# Mutations in a nanobody against an actinomycete polyketide cyclase family protein

The target is a polyketide cyclase / dehydrase and lipid transport protein from Actinomycetes, or possibly one domain of it.

Target sequence: MARANASVELSETADAVWETLTDLRRHPSWVAFHKRWITEPPERPEEGATYKENVAILGPPAAVDWEIVTVKNGELLELSGKGATGVAARLAYQVTAEDARTVLTIDMELSGGPVVGPIADMIQDAAQKLVERSLKDFPASR

Starting nanobody, numbered sequentially along the chain: QVQLQESGGGLVQPGGSLRLSCAASGTLPTDYVLGWYRQAPGKERELVASILLEDIIYYAESVEGRFTISRDNVKNTLYLQMNSLKPEDTAMYYCRDEDSGSWGQGTQVTVSS

In silico complex, binder last:
Amino acid sequence: MARANASVELSETADAVWETLTDLRRHPSWVAFHKRWITEPPERPEEGATYKENVAILGPPAAVDWEIVTVKNGELLELSGKGATGVAARLAYQVTAEDARTVLTIDMELSGGPVVGPIADMIQDAAQKLVERSLKDFPASR
Amino acid sequence: QVQLQESGGGLVQPGGSLRLSCAASGTLPTDYVLGWYRQAPGKERELVASILLEDIIYYAESVEGRFTISRDNVKNTLYLQMNSLKPEDTAMYYCRDEDSGSWGQGTQVTVSS
């Protein structure tokens, strides 16, 4: 199993951060592991919606079949993904209001198939860097 | 469309070193996945190393610890430093831009006594 988790503090409101986060068509501009849409995502998240994305974490890009499993308005967007060779992904975005600021957290978990032993450590290091880069590039005031 | 050209191949004895270069005709964004592949006679082309951003690097097990991939974003050039070369490393080496799918024309590496 490989896991990445990082957070960033933003000076915008939780509602503003949520609006930016849930505009899935903007993800190519800030999500560091995104390469292209194979099928288009919904404009806004709906539980049960599916779409396919080409992503790069370690090595050449690969396709992921996403399903949106949880939409908790203003708080949580959670996806379940399936890749080739039995790789499974879980991706969660959490928005938390904290005093006068907003915290955006990304949690990614990769498991199954080849995600074992030394390769899992390499995938974890790569995923951590990509999640951190995505938060750095998130289009919001700090 | 970015064009890629490899150079730096040649004949070398076992244990020797070579540095391959892959020059791009234009800017290569740091978020592109760039890779080195090789194809030995009678074998399929295989991934040797890849780089994403400056520091997300993959090596095939057969070359780990001996080869080093790097990129120079000013020169738009991808490198492969190959040390401790073995006869099994003999192949045509190609660079690839994984985002566009572009390949270079290849440079031959031959490791032989």
């Amino acid at each position: 199993m490989a896991r990445a988790n990082a957070s960033v503090e933003l000076s915008e409101t939780a509602d503003a951060v949520w609006e930016t986060l849930t505009d899935l068509r903007r993800h190519p501009s800030w999500v560091a592991f995104h390469k292209r849409w194979i099928t288009e995502p919904p404009e806004r998240p709906e539980e049960g919606a599916t779409y396919k994305e080409n992503v790069a974490i370690l090595g050449p890009p690969a396709a992921v079949d996403w399903e949106i499993v949880t939409v908790k308005n203003g708080e949580l967007l959670e996806l379940s993904g399936k890749g080739a060779t039995g790789v499974a992904a879980r991706l969660a975005y959490q928005v938390t209001a904290e005093d006068a600021r907003t915290v955006l957290t990304i949690d990614m978990e990769l498991s199954g198939g080849p995600v074992v032993g030394p390769i899992a450590d390499m995938i974890q290091d790569a995923a951590q860097k990509l999640v951190e880069r995505s938060l750095k590039d998130f289009p919001a005031s700090r | 469309q970015v064009q890629l050209q490899e150079s730096g191949g040649g004949l070398v004895q076992p244990g020797g070193s070579l540095r391959l270069s892959c020059a791009a005709s234009g800017t290569l964004p740091t978020d592109y996945v760039l890779g080195w592949y090789r194809q030995a006679p009678g074998k399929e082309r295989e991934l040797v190393a890849s780089i994403l951003l400056e520091d997300i690097i993959y090596y095939a097990e057969s070359v780990e610890g001996r080869f080093t991939i790097s990129r120079d974003n000013v020169k738009n050039t991808l490198y492969l430093q190959m040390n401790s070369l073995k006869p099994e490393d003999t192949a045509m080496y190609y660079c690839r831009d994984e985002d566009s799918g572009s390949w270079g024309q290849g440079t031959q590496v031959t490791v032989s006594s």

All structures and binding effects here are computed rather than measured, and may be mistaken.

(1) Ser50 to Asn, Leu52 to Val and Asp55 to Ser, all in the nanobody's CDR2, are together expected to reduce affinity sharply. In the parent, Leu52 packs against target Ala56 and Leu130, Asp55 makes a backbone hydrogen bond with target Lys129, and Ser50 grazes target Gly59. The variant has no reliable pose, possibly because the shorter side chains give up packing. The starting design remains the parent.

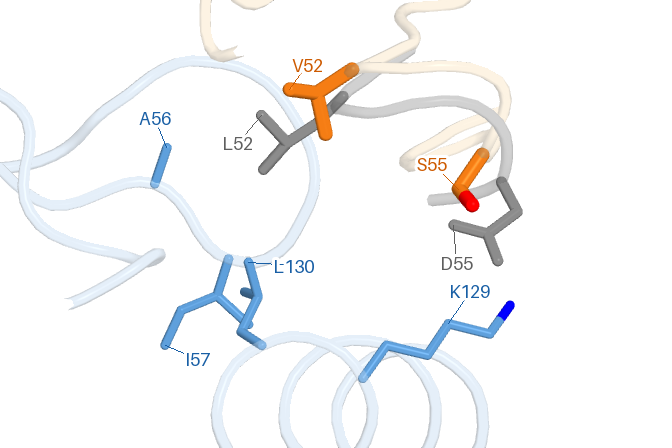
Leu52 to Val and Asp55 to Ser on the parent's pose, with old side chains gray, new ones orange, and target Ala56, Ile57, Lys129 and Leu130 blue. The close-ups each come from a single predicted structure, whose polar contacts are dashed; the discussion ignores those that don't recur across predictions.

(2) A variant combining Pro29 to Ser in CDR1 with Asp55 to Gly and Tyr58 to Ile in CDR2 greatly underperforms in silico. Pro29 has no lasting target contact, but the other mutations remove the side chain beside target Lys129 and the ring against target Leu58. Either loss could matter.

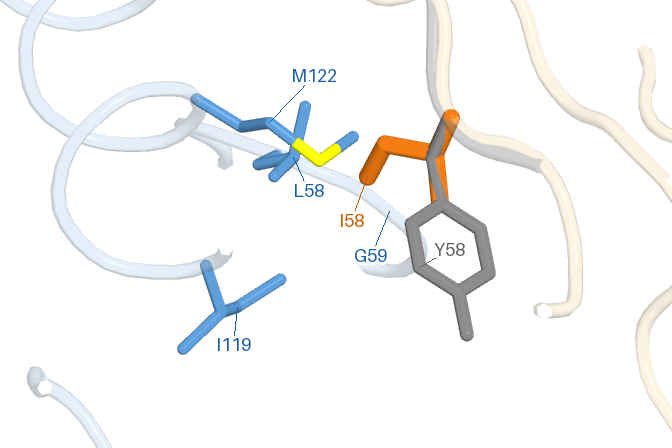
Tyr58 to Ile on the parent's pose, with target Leu58, Gly59, Ile119 and Met122.

(3) With Tyr32 to Ser alone, in CDR1, the modelled interaction gets much weaker. The tyrosine only brushes target Lys35, and the variant cannot be placed with confidence, so the contacts do not explain the loss.

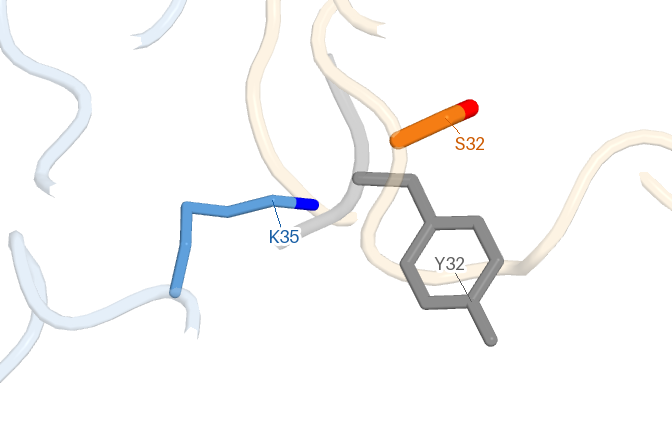
Tyr32 to Ser beside target Lys35.

(4) Tyr32 to Phe is predicted to destabilize the complex severely. The ring near target Lys35 is retained and only the hydroxyl goes. Since serine does not substitute either, the whole phenol may be needed, perhaps to hold CDR1 in shape.

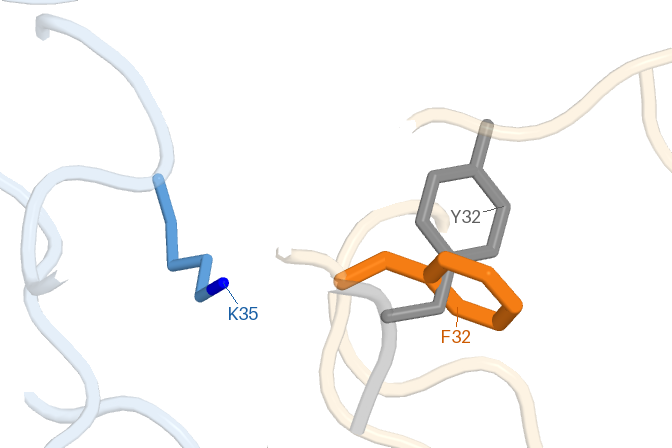
Tyr32 to Phe beside target Lys35.

(5) Leu53 to Asn, in CDR2, is expected to reduce affinity greatly. Leucine rests against target Arg133, and a polar amide of similar size is probably a poorer partner for the arginine's aliphatic stem.

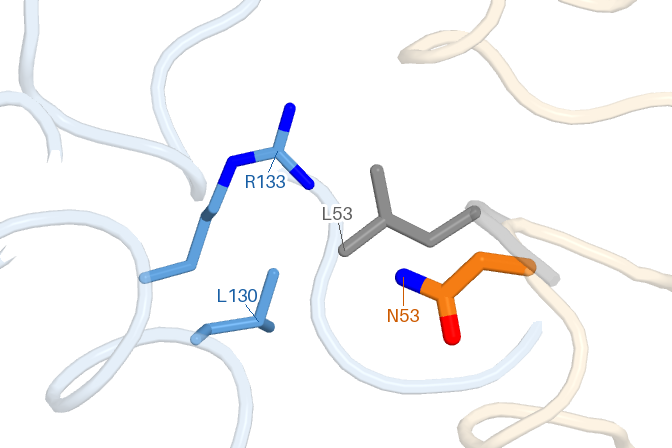
Leu53 to Asn on the parent's pose, with target Leu130 and Arg133.

(6) The CDR1 mutation Val33 to Trp underperforms by a wide margin in silico. The compact valine sits against target Pro61, whereas the variant finds no convincing pose. An indole is probably too bulky to fit against this target loop.

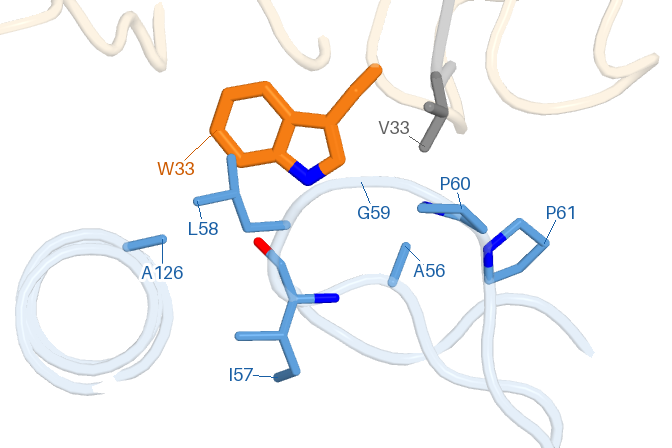
Val33 to Trp with target Ala56 through Pro61 and Ala126.

(7) Asp31 to Leu and Tyr32 to Met in CDR1, with Ile57 to Thr in CDR2, make the modelled interaction far weaker. The parent's Asp31 makes a backbone hydrogen bond with target Lys35, and its Ile57 lightly touches target Leu58 and Met122. Given the single mutations at Tyr32, replacing that residue may be enough to explain the result.

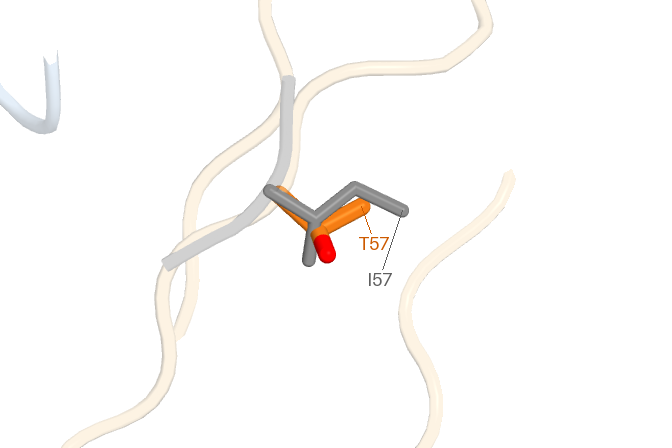
Nanobody Ile57 to Thr on the parent's pose, with no target residue close enough to draw.

(8) Leu53 to Phe is predicted to destabilize the complex strongly. The side chain that met target Arg133 stays hydrophobic, yet no dependable pose emerges. Taken with the asparagine variant, this suggests that leucine's size and shape matter as well as its nonpolar character.

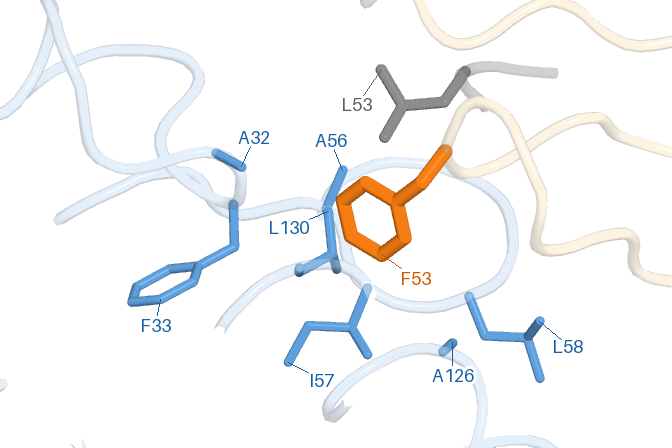
Leu53 to Phe on the parent's pose, with target residues including Ala32, Phe33 and Leu130.

(9) Together, Tyr32 to Phe, Ile57 to Phe and Tyr58 to Phe markedly underperform in silico. The last two alter nanobody side chains next to target Leu58, adding bulk to one and taking a hydroxyl from the other. Their effect is unclear, because Tyr32 to Phe is already very unfavorable alone.

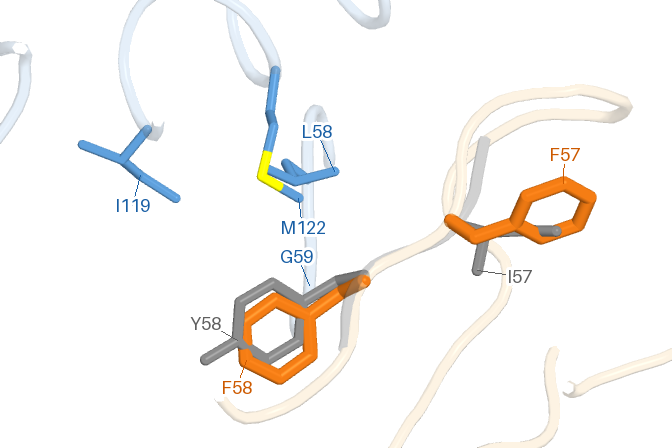
Nanobody Tyr58 to Phe and Ile57 to Phe on the parent's pose, with target Leu58, Gly59, Ile119 and Met122.

(10) Leu52 to Gln in CDR2, with Glu98 to Asp and Asp99 to Val in CDR3, is expected to enhance affinity greatly. Gln52 gives up leucine's contact with target Ala56, keeps the packing against target Leu130 and gains a hydrogen bond to target Lys35. The shorter Asp98 still meets target Pro61 but no longer packs against Pro60. Val99 loses the salt bridge to target Lys35 and makes no persistent contact. Glutamine may suit a site bordered by both polar and nonpolar groups, although no mutation can be credited separately. This variant becomes the parent.

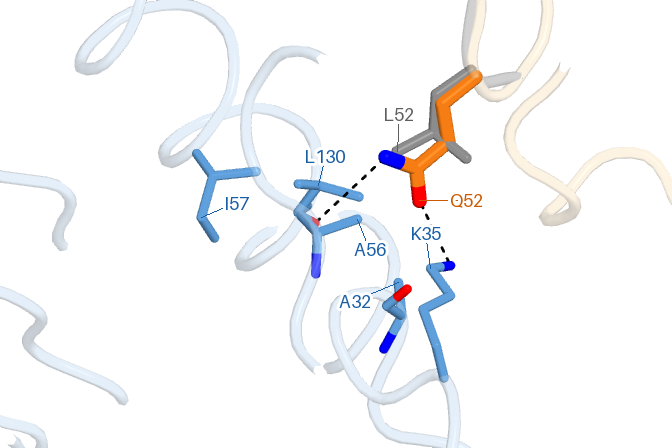
Leu52 to Gln with target Ala32, Lys35, Ala56, Ile57 and Leu130.

(11) With Ser50 to Lys, Ile56 to Ser and Asp98 to Met, the modelled interaction gets much weaker than the new parent's. Ile56, in CDR2, lies against target Leu58, Ala126, Lys129 and Leu130, a largely nonpolar surface that serine is unlikely to cover. Lysine may also crowd target Gly59 and Pro60, and methionine replaces a partner of target Pro61.

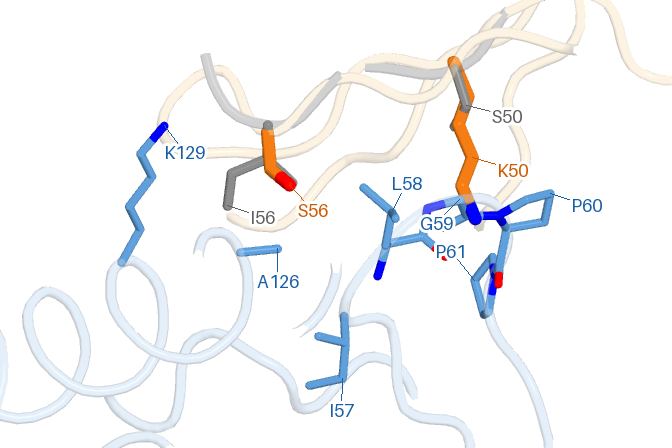
Ile56 to Ser and Ser50 to Lys on the parent's pose, with target Ile57 through Pro61, Ala126 and Lys129.

(12) Asp31 to Tyr, Ser50 to Asp and Ile57 to Val are jointly predicted to destabilize the complex substantially. Of these nanobody residues, only Asp31 makes more than a glancing contact. A large ring might disturb its backbone hydrogen bond with target Lys35, or a carboxylate might be poorly solvated beside target Gly59 and Pro60. Without a reliable pose, both remain conjecture.

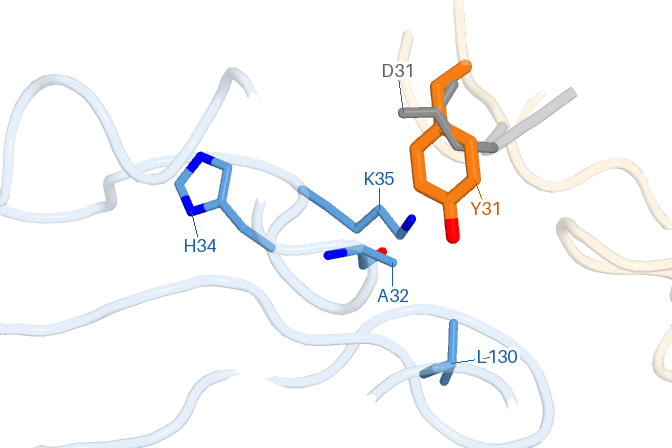
Asp31 to Tyr on the parent's pose, with target Ala32, His34, Lys35 and Leu130.

(13) Combining Thr30 to Glu in CDR1 with Leu53 to Phe and Ile57 to Thr is expected to reduce affinity steeply. In this parent, Leu53 packs against both target Leu130 and Arg133, while Thr30 and Ile57 make only marginal contact. The phenylalanine, unfavorable alone in the starting design, is a plausible cause.

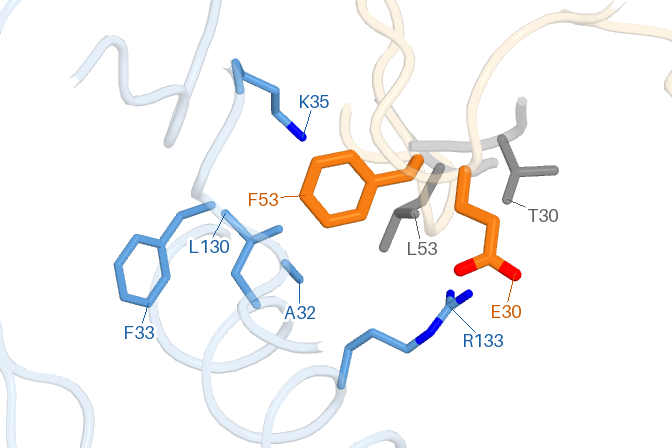
Leu53 to Phe and Thr30 to Glu on the parent's pose, with target residues including Lys35, Leu130 and Arg133.

(14) The variant carrying Gln52 to Phe, Tyr58 to Ile and Asp98 to Glu heavily underperforms in silico. Phenylalanine cannot reproduce glutamine's hydrogen bond to target Lys35, isoleucine removes the ring against target Leu58, and glutamate lengthens the side chain at target Pro61. Their individual costs are unresolved.

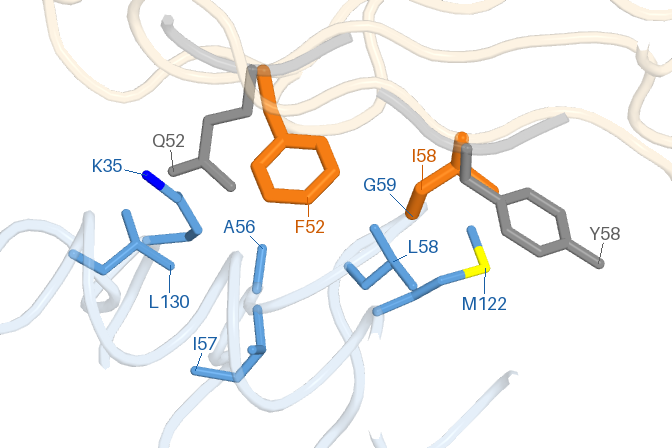
Gln52 to Phe and Tyr58 to Ile on the parent's pose, with target residues including Lys35, Leu58 and Leu130.

(15) Asp55 to Gly, Asp98 to Glu and Val99 to Gln leave the modelled interaction far weaker. The nanobody adopts a different pose, in which Gly55 skims target Arg25, Glu98 meets target Ser29 instead of Pro61, and Gln99 lies against target Lys35. Losing the salt bridge between the parent's Asp55 and target Lys129 may contribute to the shift.

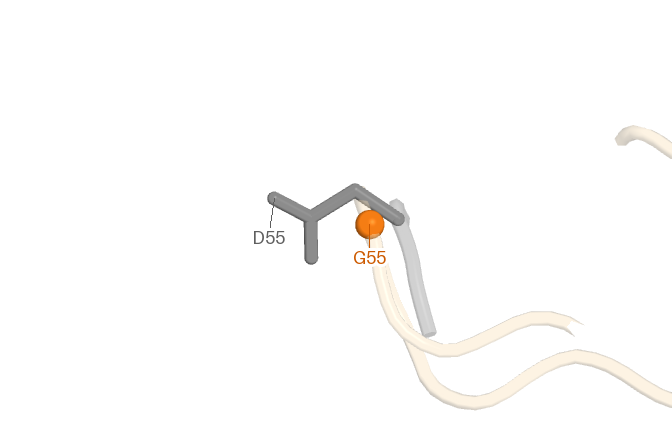
Asp55 to Gly, with the parent laid onto the variant's pose and no target residue close enough to draw.

(16) Ser50 to Thr is predicted to stabilize the complex. Serine scarcely reaches target Gly59 and Pro60, whereas threonine packs against both, suggesting that its extra methyl group fills a small gap. Nanobody Gln52 loses its hydrogen bond to target Lys35 and bonds to the backbone of target Ala32, so the lysine bond appears dispensable. The mutation is retained.

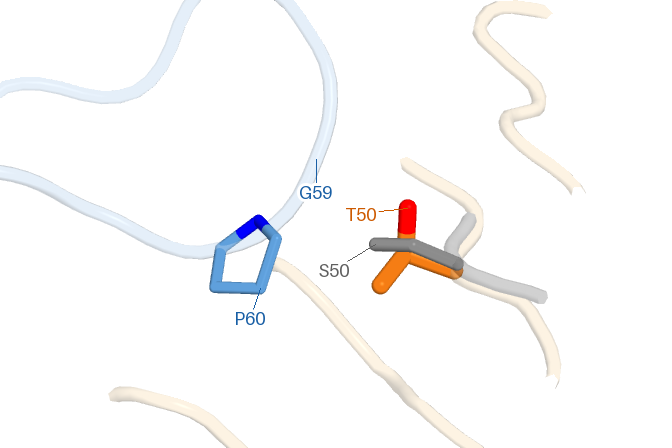
Ser50 to Thr with target Gly59 and Pro60.

The best design carries Ser50 to Thr, Leu52 to Gln, Glu98 to Asp and Asp99 to Val, and far outperforms the starting nanobody in silico.

Final sequence: QVQLQESGGGLVQPGGSLRLSCAASGTLPTDYVLGWYRQAPGKERELVATIQLEDIIYYAESVEGRFTISRDNVKNTLYLQMNSLKPEDTAMYYCRDDVSGSWGQGTQVTVSS

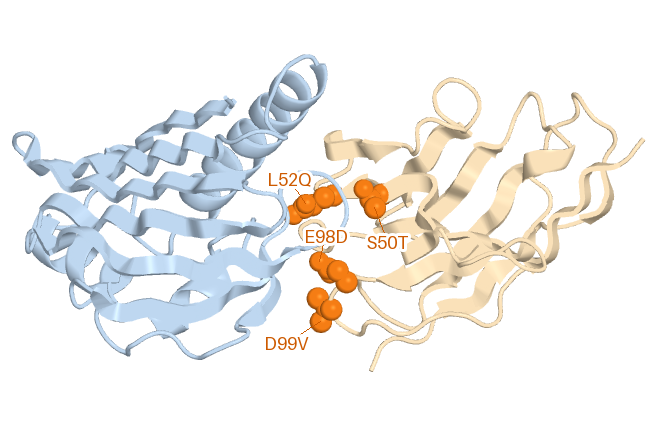
The final complex, with the target pale blue, the nanobody pale orange and side chains that differ from the start as orange spheres.

The predictions favor a binder that fits closely around the target's Leu58 to Pro61 loop, using an aromatic Tyr58, framework Leu47 and compact side chains at Val33, Thr50 and Asp98. Along the target helix from Ala126 to Arg133, they favor aliphatic Leu53 and Ile56, with acidic Asp55 pairing with target Lys129. Hydrogen bonds from the binder's Thr30, Asp31 and Gln52 to target Arg133, Lys35 and Ala32, respectively, complete the interface. A salt bridge from binder position 99 does not appear necessary.

Single mutations argue against tryptophan at binder position 33, asparagine or phenylalanine at 53, and replacing Tyr32 despite its slight contact. Combined mutations suggest, less firmly, avoiding a charge at 50, smaller residues at 55 and 56, and loss of the ring at 58.